The starting design is a 122-residue nanobody (VHH), and its target is a PIN domain-containing protein from the bacterial candidate phyla. All structures and binding effects described here come from computation, and none has been measured.

Target sequence: MAPLLVIDASALLSAWLPKEPYQAQADALLERYVEDQLELCGPTLLLHETLNGLYMAVRGKAGQPPRITLQEAGEVWELLQGLQFRLEDTGALAGRILELASQFQRPSSYDVTYVALAEHLKSPLITGDRKLLNAVSKQLDWVIPLWEWEAH

Starting nanobody, numbered sequentially rather than by an antibody scheme: QVQLVESGGGLVQAGGSLRLSCAASGLSISLKALGWFRQAPGKEREFVAAITPSGITNYADSVKGRFTISRDNSKNTQYLQMNSLKPEDTAVYYCAAGKFLSQVQAGEDAYWGQGTQVTVSS

Predicted complex (target, then binder):
């Protein structure tokens, strides 16, 4: 049975956004997925965060120019929809999400929604989100930085 | 380590057909945009055709209706079917692979093959 990994938008988008330092690791995750050597999933929130990440890359952020074109964002979105990642509703995890957000003093519930899903599925979470990693990785050793993930 | 190797070029009479192949090694094409360019002697390299990972295609106006790009991800190979060939199609044909269709079409941030000669006699 192929191992299951939970992935967030930061790790997923590293495969396409320019100048991402861990693009090779993101590429390897996706290649293993398309070759049926691992399974990838996320909360339904992943769709919205991925779309927003693409839009921010198109628009540019304060002090940063656009990173990709609107056409390129559409190419990524079309590809991601065709990959048909397993997506989970996390409404039943709301209590646990609130507990985790409080426990780790998060400024919002969004990043720990991925943590709660990974905990529920008994699967690692692969993330490129340094703020999340700084908050939880010492206590949750199954929240793994993208740059430490190795293809097998 | 990444290699794109073209094959299938040669000499053909006007009106004839050729099928070019481009086999990749050292990378998977499954998530890549793919394309073909050509360069005639004394001219700049020009875009011919491109295809997204999902199969959406784009063609230069000069080849629309005559050329068909395709991909076979299981063989890690892309193809260019060239029909109704004209002497103006004589060129070295290069395959390419990259992350975005726009980059492949612009000839930027892509892997390239070494080229295969196509010569169309009148």
């Amino acid at each position: 049975m192929a191992p299951l990994l939970v992935i967030d938008a930061s790790a997923l988008l590293s495969a396409w956004l320019p100048k991402e330092p861990y693009q090779a690791q993101a590429d390897a995750l996706l290649e293993r997925y398309v070759e049926d050597q691992l399974e990838l999933c996320g909360p339904t929130l992943l769709l919205h965060e991925t779309l927003n990440g693409l839009y921010m890359a198109v628009r540019g952020k304060a002090g940063q120019p656009p990173r990709i074109t609107l056409q390129e964002a559409g190419e990524v979105w079309e590809l991601l929809q065709g990959l048909q990642f397993r997506l989970e509703d996390t409404g039943a995890l709301a209590g646990r999400i609130l507990e985790l957000a409080s426990q780790f003093q998060r400024p919002s519930s969004y990043d720990v929604t991925y943590v709660a899903l990974a905990e529920h599925l008994k699967s690692p979470l692969i993330t490129g989100d340094r703020k999340l990693l700084n908050a939880v990785s010492k206590q949750l050793d199954w929240v793994i930085p993208l740059w430490e993930w190795e293809a097998h | 380590q990444v290699q794109l190797v073209e094959s299938g070029g040669g000499l053909v009479q006007a009106g004839g057909s050729l099928r070019l192949s481009c086999a990749a090694s050292g990378l998977s094409i499954s998530l890549k945009a793919l394309g073909w360019f050509r360069q005639a002697p004394g001219k700049e390299r020009e875009f011919v055709a491109a295809i997204t990972p999902s199969g959406i295609t784009n063609y230069a106006d000069s080849v629309k209706g005559r050329f068909t790009i395709s991909r076979d991800n299981s063989k890690n190979t892309q193809y260019l079917q060239m029909n109704s060939l004209k002497p103006e199609d004589t060129a070295v044909y290069y395959c390419a692979a990259g992350k975005f269709l726009s980059q492949v079409q612009a000839g930027e941030d892509a892997y390239w093959g070494q080229g295969t000669q196509v010569t169309v006699s009148s």

The nanobody sits on a helical surface that mixes acidic and hydrophobic side chains. In CDR1, Ser28 rests against target Glu31, and Leu31 nestles among target Leu30, Val34, Leu79 and Leu83. In CDR2, Pro53 meets target Leu79, and Ser54 hydrogen-bonds to target Glu78. CDR3 pairs Lys99 with target Asp27 and sets Phe100 against target Trp16 and its neighbours, while the Leu101 backbone and Ser102 hydrogen-bond to target Glu75 and Glu72, respectively.

Each round makes one change to the working design, meaning the best design so far, and is judged against it.

## Round 1: S102H

Ser102 in CDR3, which hydrogen-bonds to target Glu72, becomes histidine. The change is predicted to be strongly deleterious and is dropped. The variant cannot be placed reliably on the target, so its contacts are unknown. One possibility is that a bulky ring cannot reproduce the short reach of the serine hydroxyl.

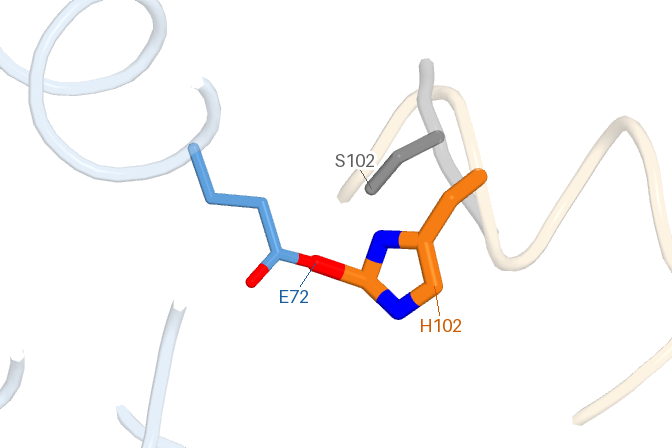
S102H is shown beside target Glu72, with the old side chain in gray, the new one in orange and the target in blue. These views use one predicted model apiece and draw its polar contacts as dashes; the text goes by what most predictions agree on, which may be fewer bonds.

## Round 2: L31P

Proline replaces Leu31, the CDR1 residue lying among target Leu30, Val34, Leu79 and Leu83. The variant is far inferior by the score, so leucine stays. No dependable binding arrangement emerges. Proline probably covers less of this hydrophobic patch, and its constrained backbone may also distort the loop.

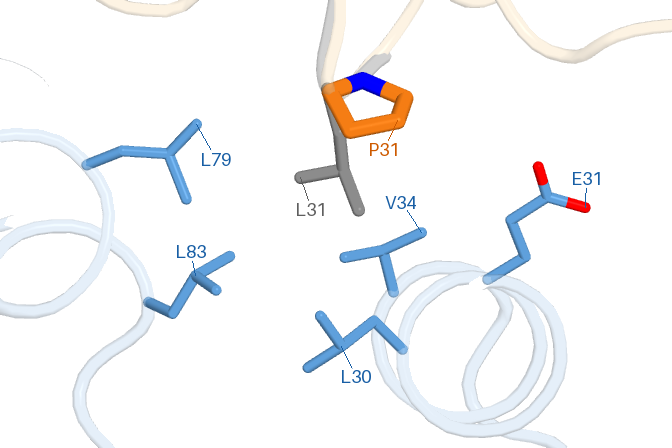
L31P is laid onto the earlier design's pose, among target Leu30, Glu31, Val34, Leu79 and Leu83.

## Round 3: I56K

Ile56 in CDR2 only grazes target Glu78, and here it becomes lysine. This is predicted to be neutral, and the working design keeps isoleucine. The lysine lies against Glu78 and forms a salt bridge with it. Such a pair may bring little net gain because both charges must give up favorable interactions with water.

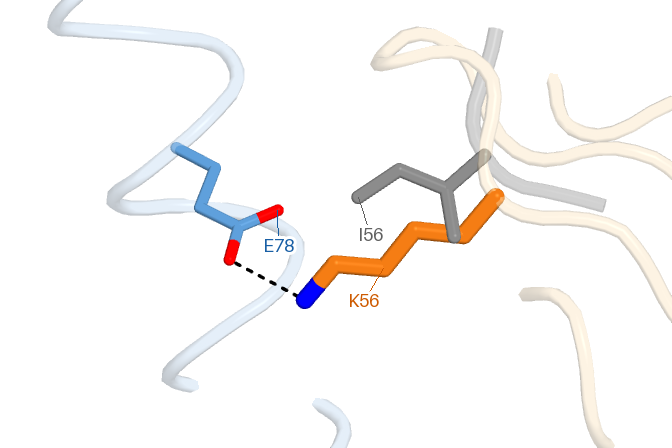
I56K is shown with target Glu78.

## Round 4: L101K

Leu101 in CDR3, whose backbone hydrogen-bonds to target Glu75, is changed to lysine. By the score the result is far inferior, and it is discarded. Its position on the target is uncertain. Lysine has the same backbone as leucine, so the known contact does not explain the loss, though the leucine side chain might help hold the loop in shape.

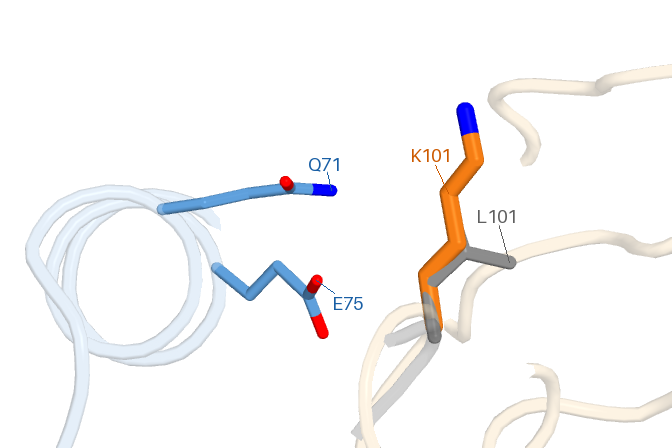
L101K is overlaid on the earlier design's pose, near target Gln71 and Glu75.

## Round 5: F100H

Histidine takes the place of Phe100, which reaches from CDR3 to target Trp16, Glu72, Glu75 and Val76. The predicted effect is strongly deleterious, and phenylalanine is retained. There is no trustworthy model of the new contacts. A smaller, more polar ring is plausibly a poor partner for the nonpolar surfaces of Trp16 and Val76.

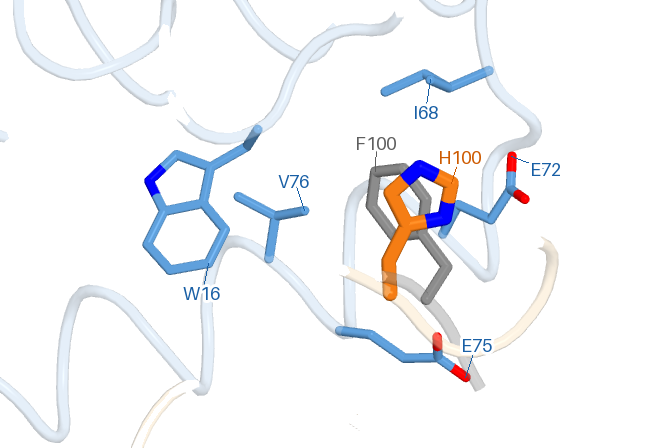
F100H is shown among target Trp16, Ile68, Glu72, Glu75 and Val76.

## Round 6: S102N

Binder Ser102, the hydrogen-bond partner of target Glu72, now becomes asparagine. This variant is far inferior by the score and is set aside. It too lacks a well-defined placement. Asparagine and histidine can both donate hydrogen bonds, which suggests that serine's size and geometry matter as well as its polarity.

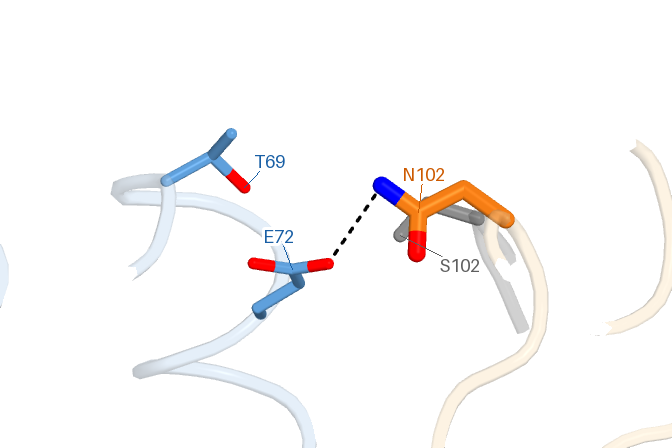
S102N is shown with target Thr69 and Glu72.

## Round 7: F100P

Binder Phe100, in contact with target Trp16, Glu72, Glu75 and Val76, is exchanged for proline. The change is predicted to be deleterious, so the starting sequence remains the working design. The modelled complex is too uncertain to interpret. Losing the aromatic surface and restricting the CDR3 backbone are both plausible causes.

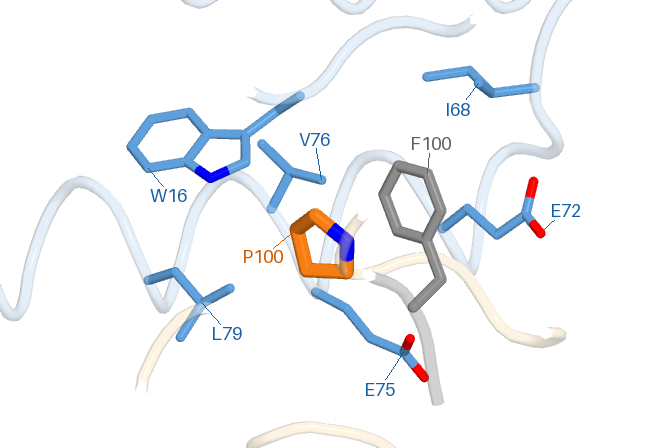
F100P is shown with target Trp16, Ile68, Glu72, Glu75, Val76 and Leu79.

## Round 8: S30R

Ser30 in CDR1, which just brushes target Val34, becomes arginine. The variant is superior by the score, and S30R is carried forward.

Arg30 makes fuller contact with Val34, probably through the hydrocarbon stretch of its long side chain. Elsewhere, the binder's Ser28 backbone gains a hydrogen bond to target Glu31, binder Leu31 picks up target Glu31 while losing target Leu79, and binder Lys99 comes against target Trp16. The benefit may therefore reflect a small resettling of the interface as well as the local contact.

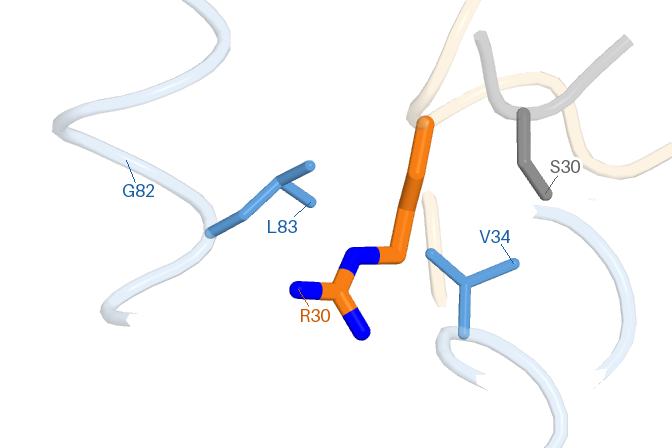
S30R is shown near target Val34, Gly82 and Leu83.

## Round 9: K32Y

Tyrosine replaces Lys32, a CDR1 residue with no consistent target contact. This is predicted to be beneficial, and the working design becomes S30R/K32Y.

Tyr32 itself only skims target Glu31, but binder Ser28 gains hydrogen bonds to target Glu31 and Glu35. The effect thus seems largely indirect: tyrosine may settle CDR1 in a shape that presents Ser28 to those carboxylates.

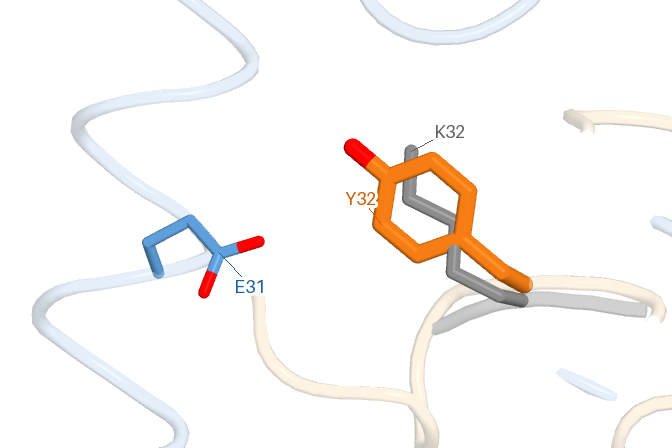
K32Y is shown beside target Glu31.

## Round 10: K99W

In the working design, Lys99 of CDR3 forms a salt bridge with target Asp27, hydrogen-bonds to the backbone of target Ala15 and leans on target Trp16. Changing it to tryptophan is predicted to be strongly deleterious, so lysine stays. The variant finds no convincing position on the target. A rigid, uncharged indole cannot form the salt bridge, and it probably fits badly where a slender chain reached both polar partners.

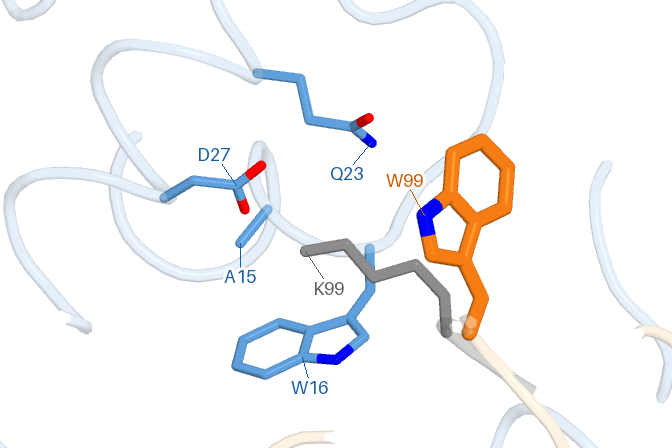
K99W is laid onto the earlier design's pose, with target Ala15, Trp16, Gln23 and Asp27.

## Round 11: P53R

Pro53 in CDR2, resting on target Leu79, becomes arginine. The result is far inferior by the score and is not kept.

Arg53 still touches Leu79 and adds a salt bridge to target Glu75, while binder Leu31 regains its own contact with Leu79. These contacts do not account for the decline. Proline may be holding CDR2 in a useful turn, a role that an extra charge pair would not replace.

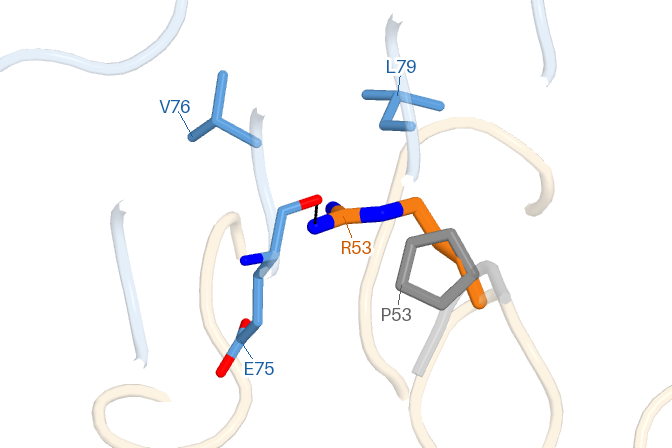
P53R is shown with target Glu75, Val76 and Leu79.

## Round 12: S54K

Lysine is substituted for Ser54, the CDR2 residue that hydrogen-bonds to target Glu78. The change is predicted to be deleterious, and serine remains. A salt bridge to the same glutamate replaces the hydrogen bond. Fixing a long, flexible, well-hydrated side chain in place likely costs more than using a short hydroxyl already within reach.

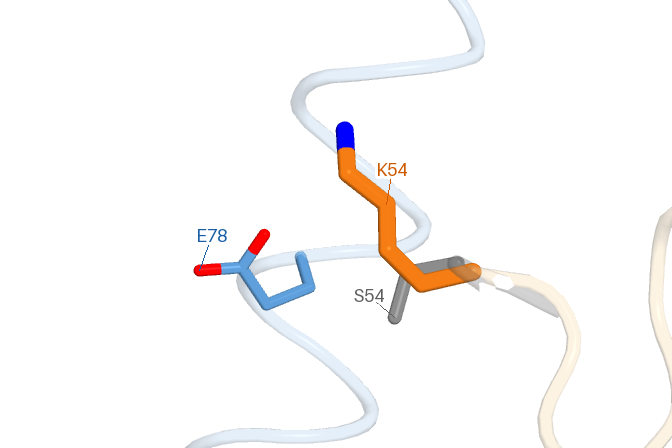
S54K is shown next to target Glu78.

## Round 13: F100W

Binder Phe100, which in the current working design lies against target Trp16, Ile68, Glu72 and Val76, becomes tryptophan. By the score this variant is far inferior, and it is dropped.

Trp100 keeps those neighbours and adds a hydrogen bond to the backbone of target Trp16. However, the binder's Leu101 backbone loses its bond to target Glu75. The larger ring may fit only by displacing the adjoining stretch of CDR3.

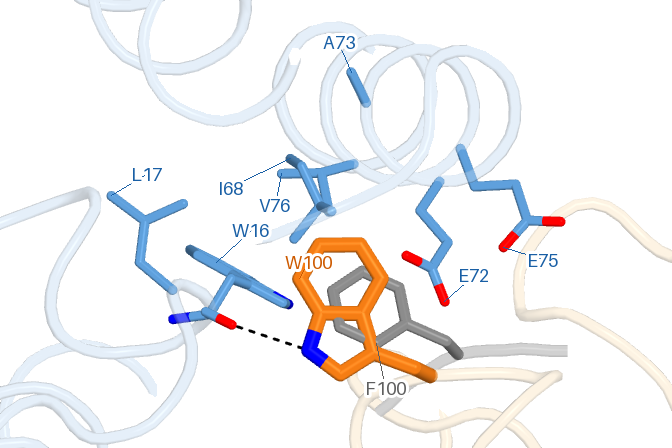
F100W is shown among target Trp16, Leu17, Ile68, Glu72, Ala73, Glu75 and Val76.

## Round 14: F100P

Proline is tried again at binder position 100, now in the S30R/K32Y background, where phenylalanine touches target Trp16, Ile68, Glu72 and Val76. Here it is predicted to be strongly deleterious, and the working design stands.

Pro100 makes only glancing contact with target Trp16 and Glu75. The binder also loses hydrogen bonds from Ser28 to target Glu35, from Lys99 to the target Ala15 backbone, and from the Leu101 backbone to target Glu75. Taken with histidine and tryptophan, this suggests that phenylalanine has the size and nonpolar character to fill the site while keeping its neighbours aligned.

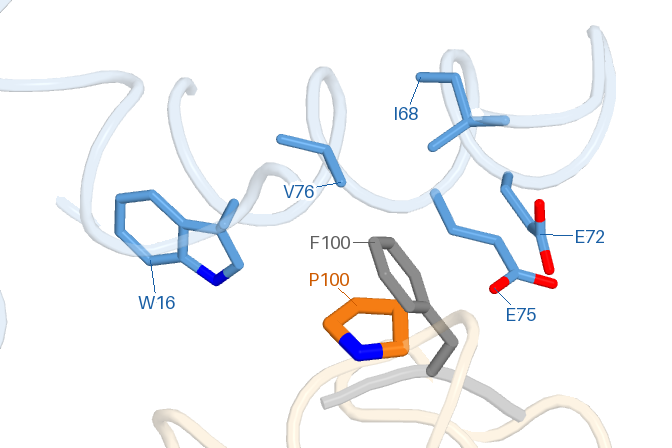
F100P is shown with target Trp16, Ile68, Glu72, Glu75 and Val76.

## Round 15: S102E

Glutamate replaces binder Ser102, which hydrogen-bonds to target Glu72. The variant is inferior by the score, so serine is kept. Glu102 lies against target Gln71 and Glu72, but the hydrogen bond is gone, and its negative charge sits close to target Glu72 and Glu75. Repulsion probably contributes, although the histidine and asparagine results point to a broader difficulty with larger side chains here.

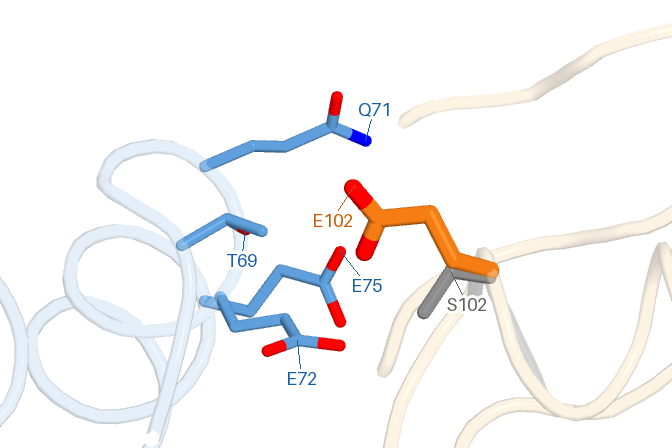
S102E is shown near target Thr69, Gln71, Glu72 and Glu75.

## The final design and what the target wants

The best design overall is S30R/K32Y, with both changes in CDR1. It is far superior to the starting design by the score, and its interface is predicted with moderate confidence.

Final sequence: QVQLVESGGGLVQAGGSLRLSCAASGLSIRLYALGWFRQAPGKEREFVAAITPSGITNYADSVKGRFTISRDNSKNTQYLQMNSLKPEDTAVYYCAAGKFLSQVQAGEDAYWGQGTQVTVSS

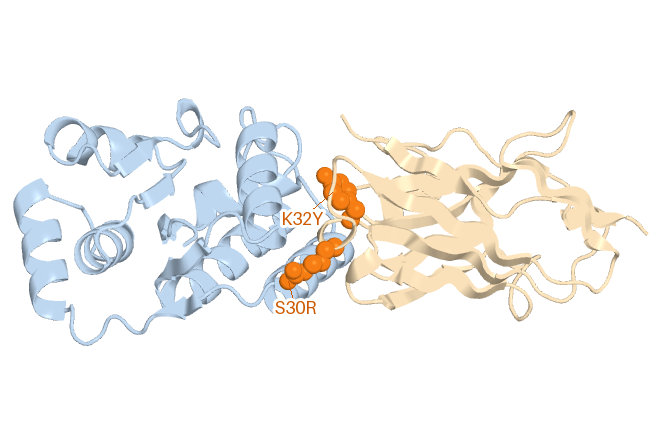
The whole final complex is shown with the target in pale blue, the binder in pale orange and the S30R/K32Y side chains as orange spheres.

In CDR3, the predictions favor a closely fitted run of residues. Position 99 suits a lysine that reaches target Asp27 and the Ala15 backbone. Position 100 suits phenylalanine, set against target Trp16, Ile68, Glu72 and Val76, over histidine, tryptophan or proline. Leucine is preferred to lysine at 101, where the backbone bonds to target Glu75, and a small serine at 102 serves target Glu72.

In CDR1, they favor a hydrophobic leucine at 31 for target Leu30, Val34 and Leu83, and a long arginine at 30 against Val34. Tyrosine at 32 appears to support the hydrogen bonds from binder Ser28 to target Glu31 and Glu35, though Ser28 itself is never varied. In CDR2, they favor proline at 53 on target Leu79 and a short hydroxyl at 54 for target Glu78.

The predictions argue against proline at binder positions 31 and 100, extra bulk at 99, 100 or 102, and negative charge beside target Glu72 and Glu75. They also caution against adding positive charge simply because the surface is acidic, since the changes that create salt bridges at binder positions 53, 54 and 56 are at best neutral. What they favor is preserving the close hydrophobic fit and existing hydrogen bonds while refining the lightly engaged positions of CDR1.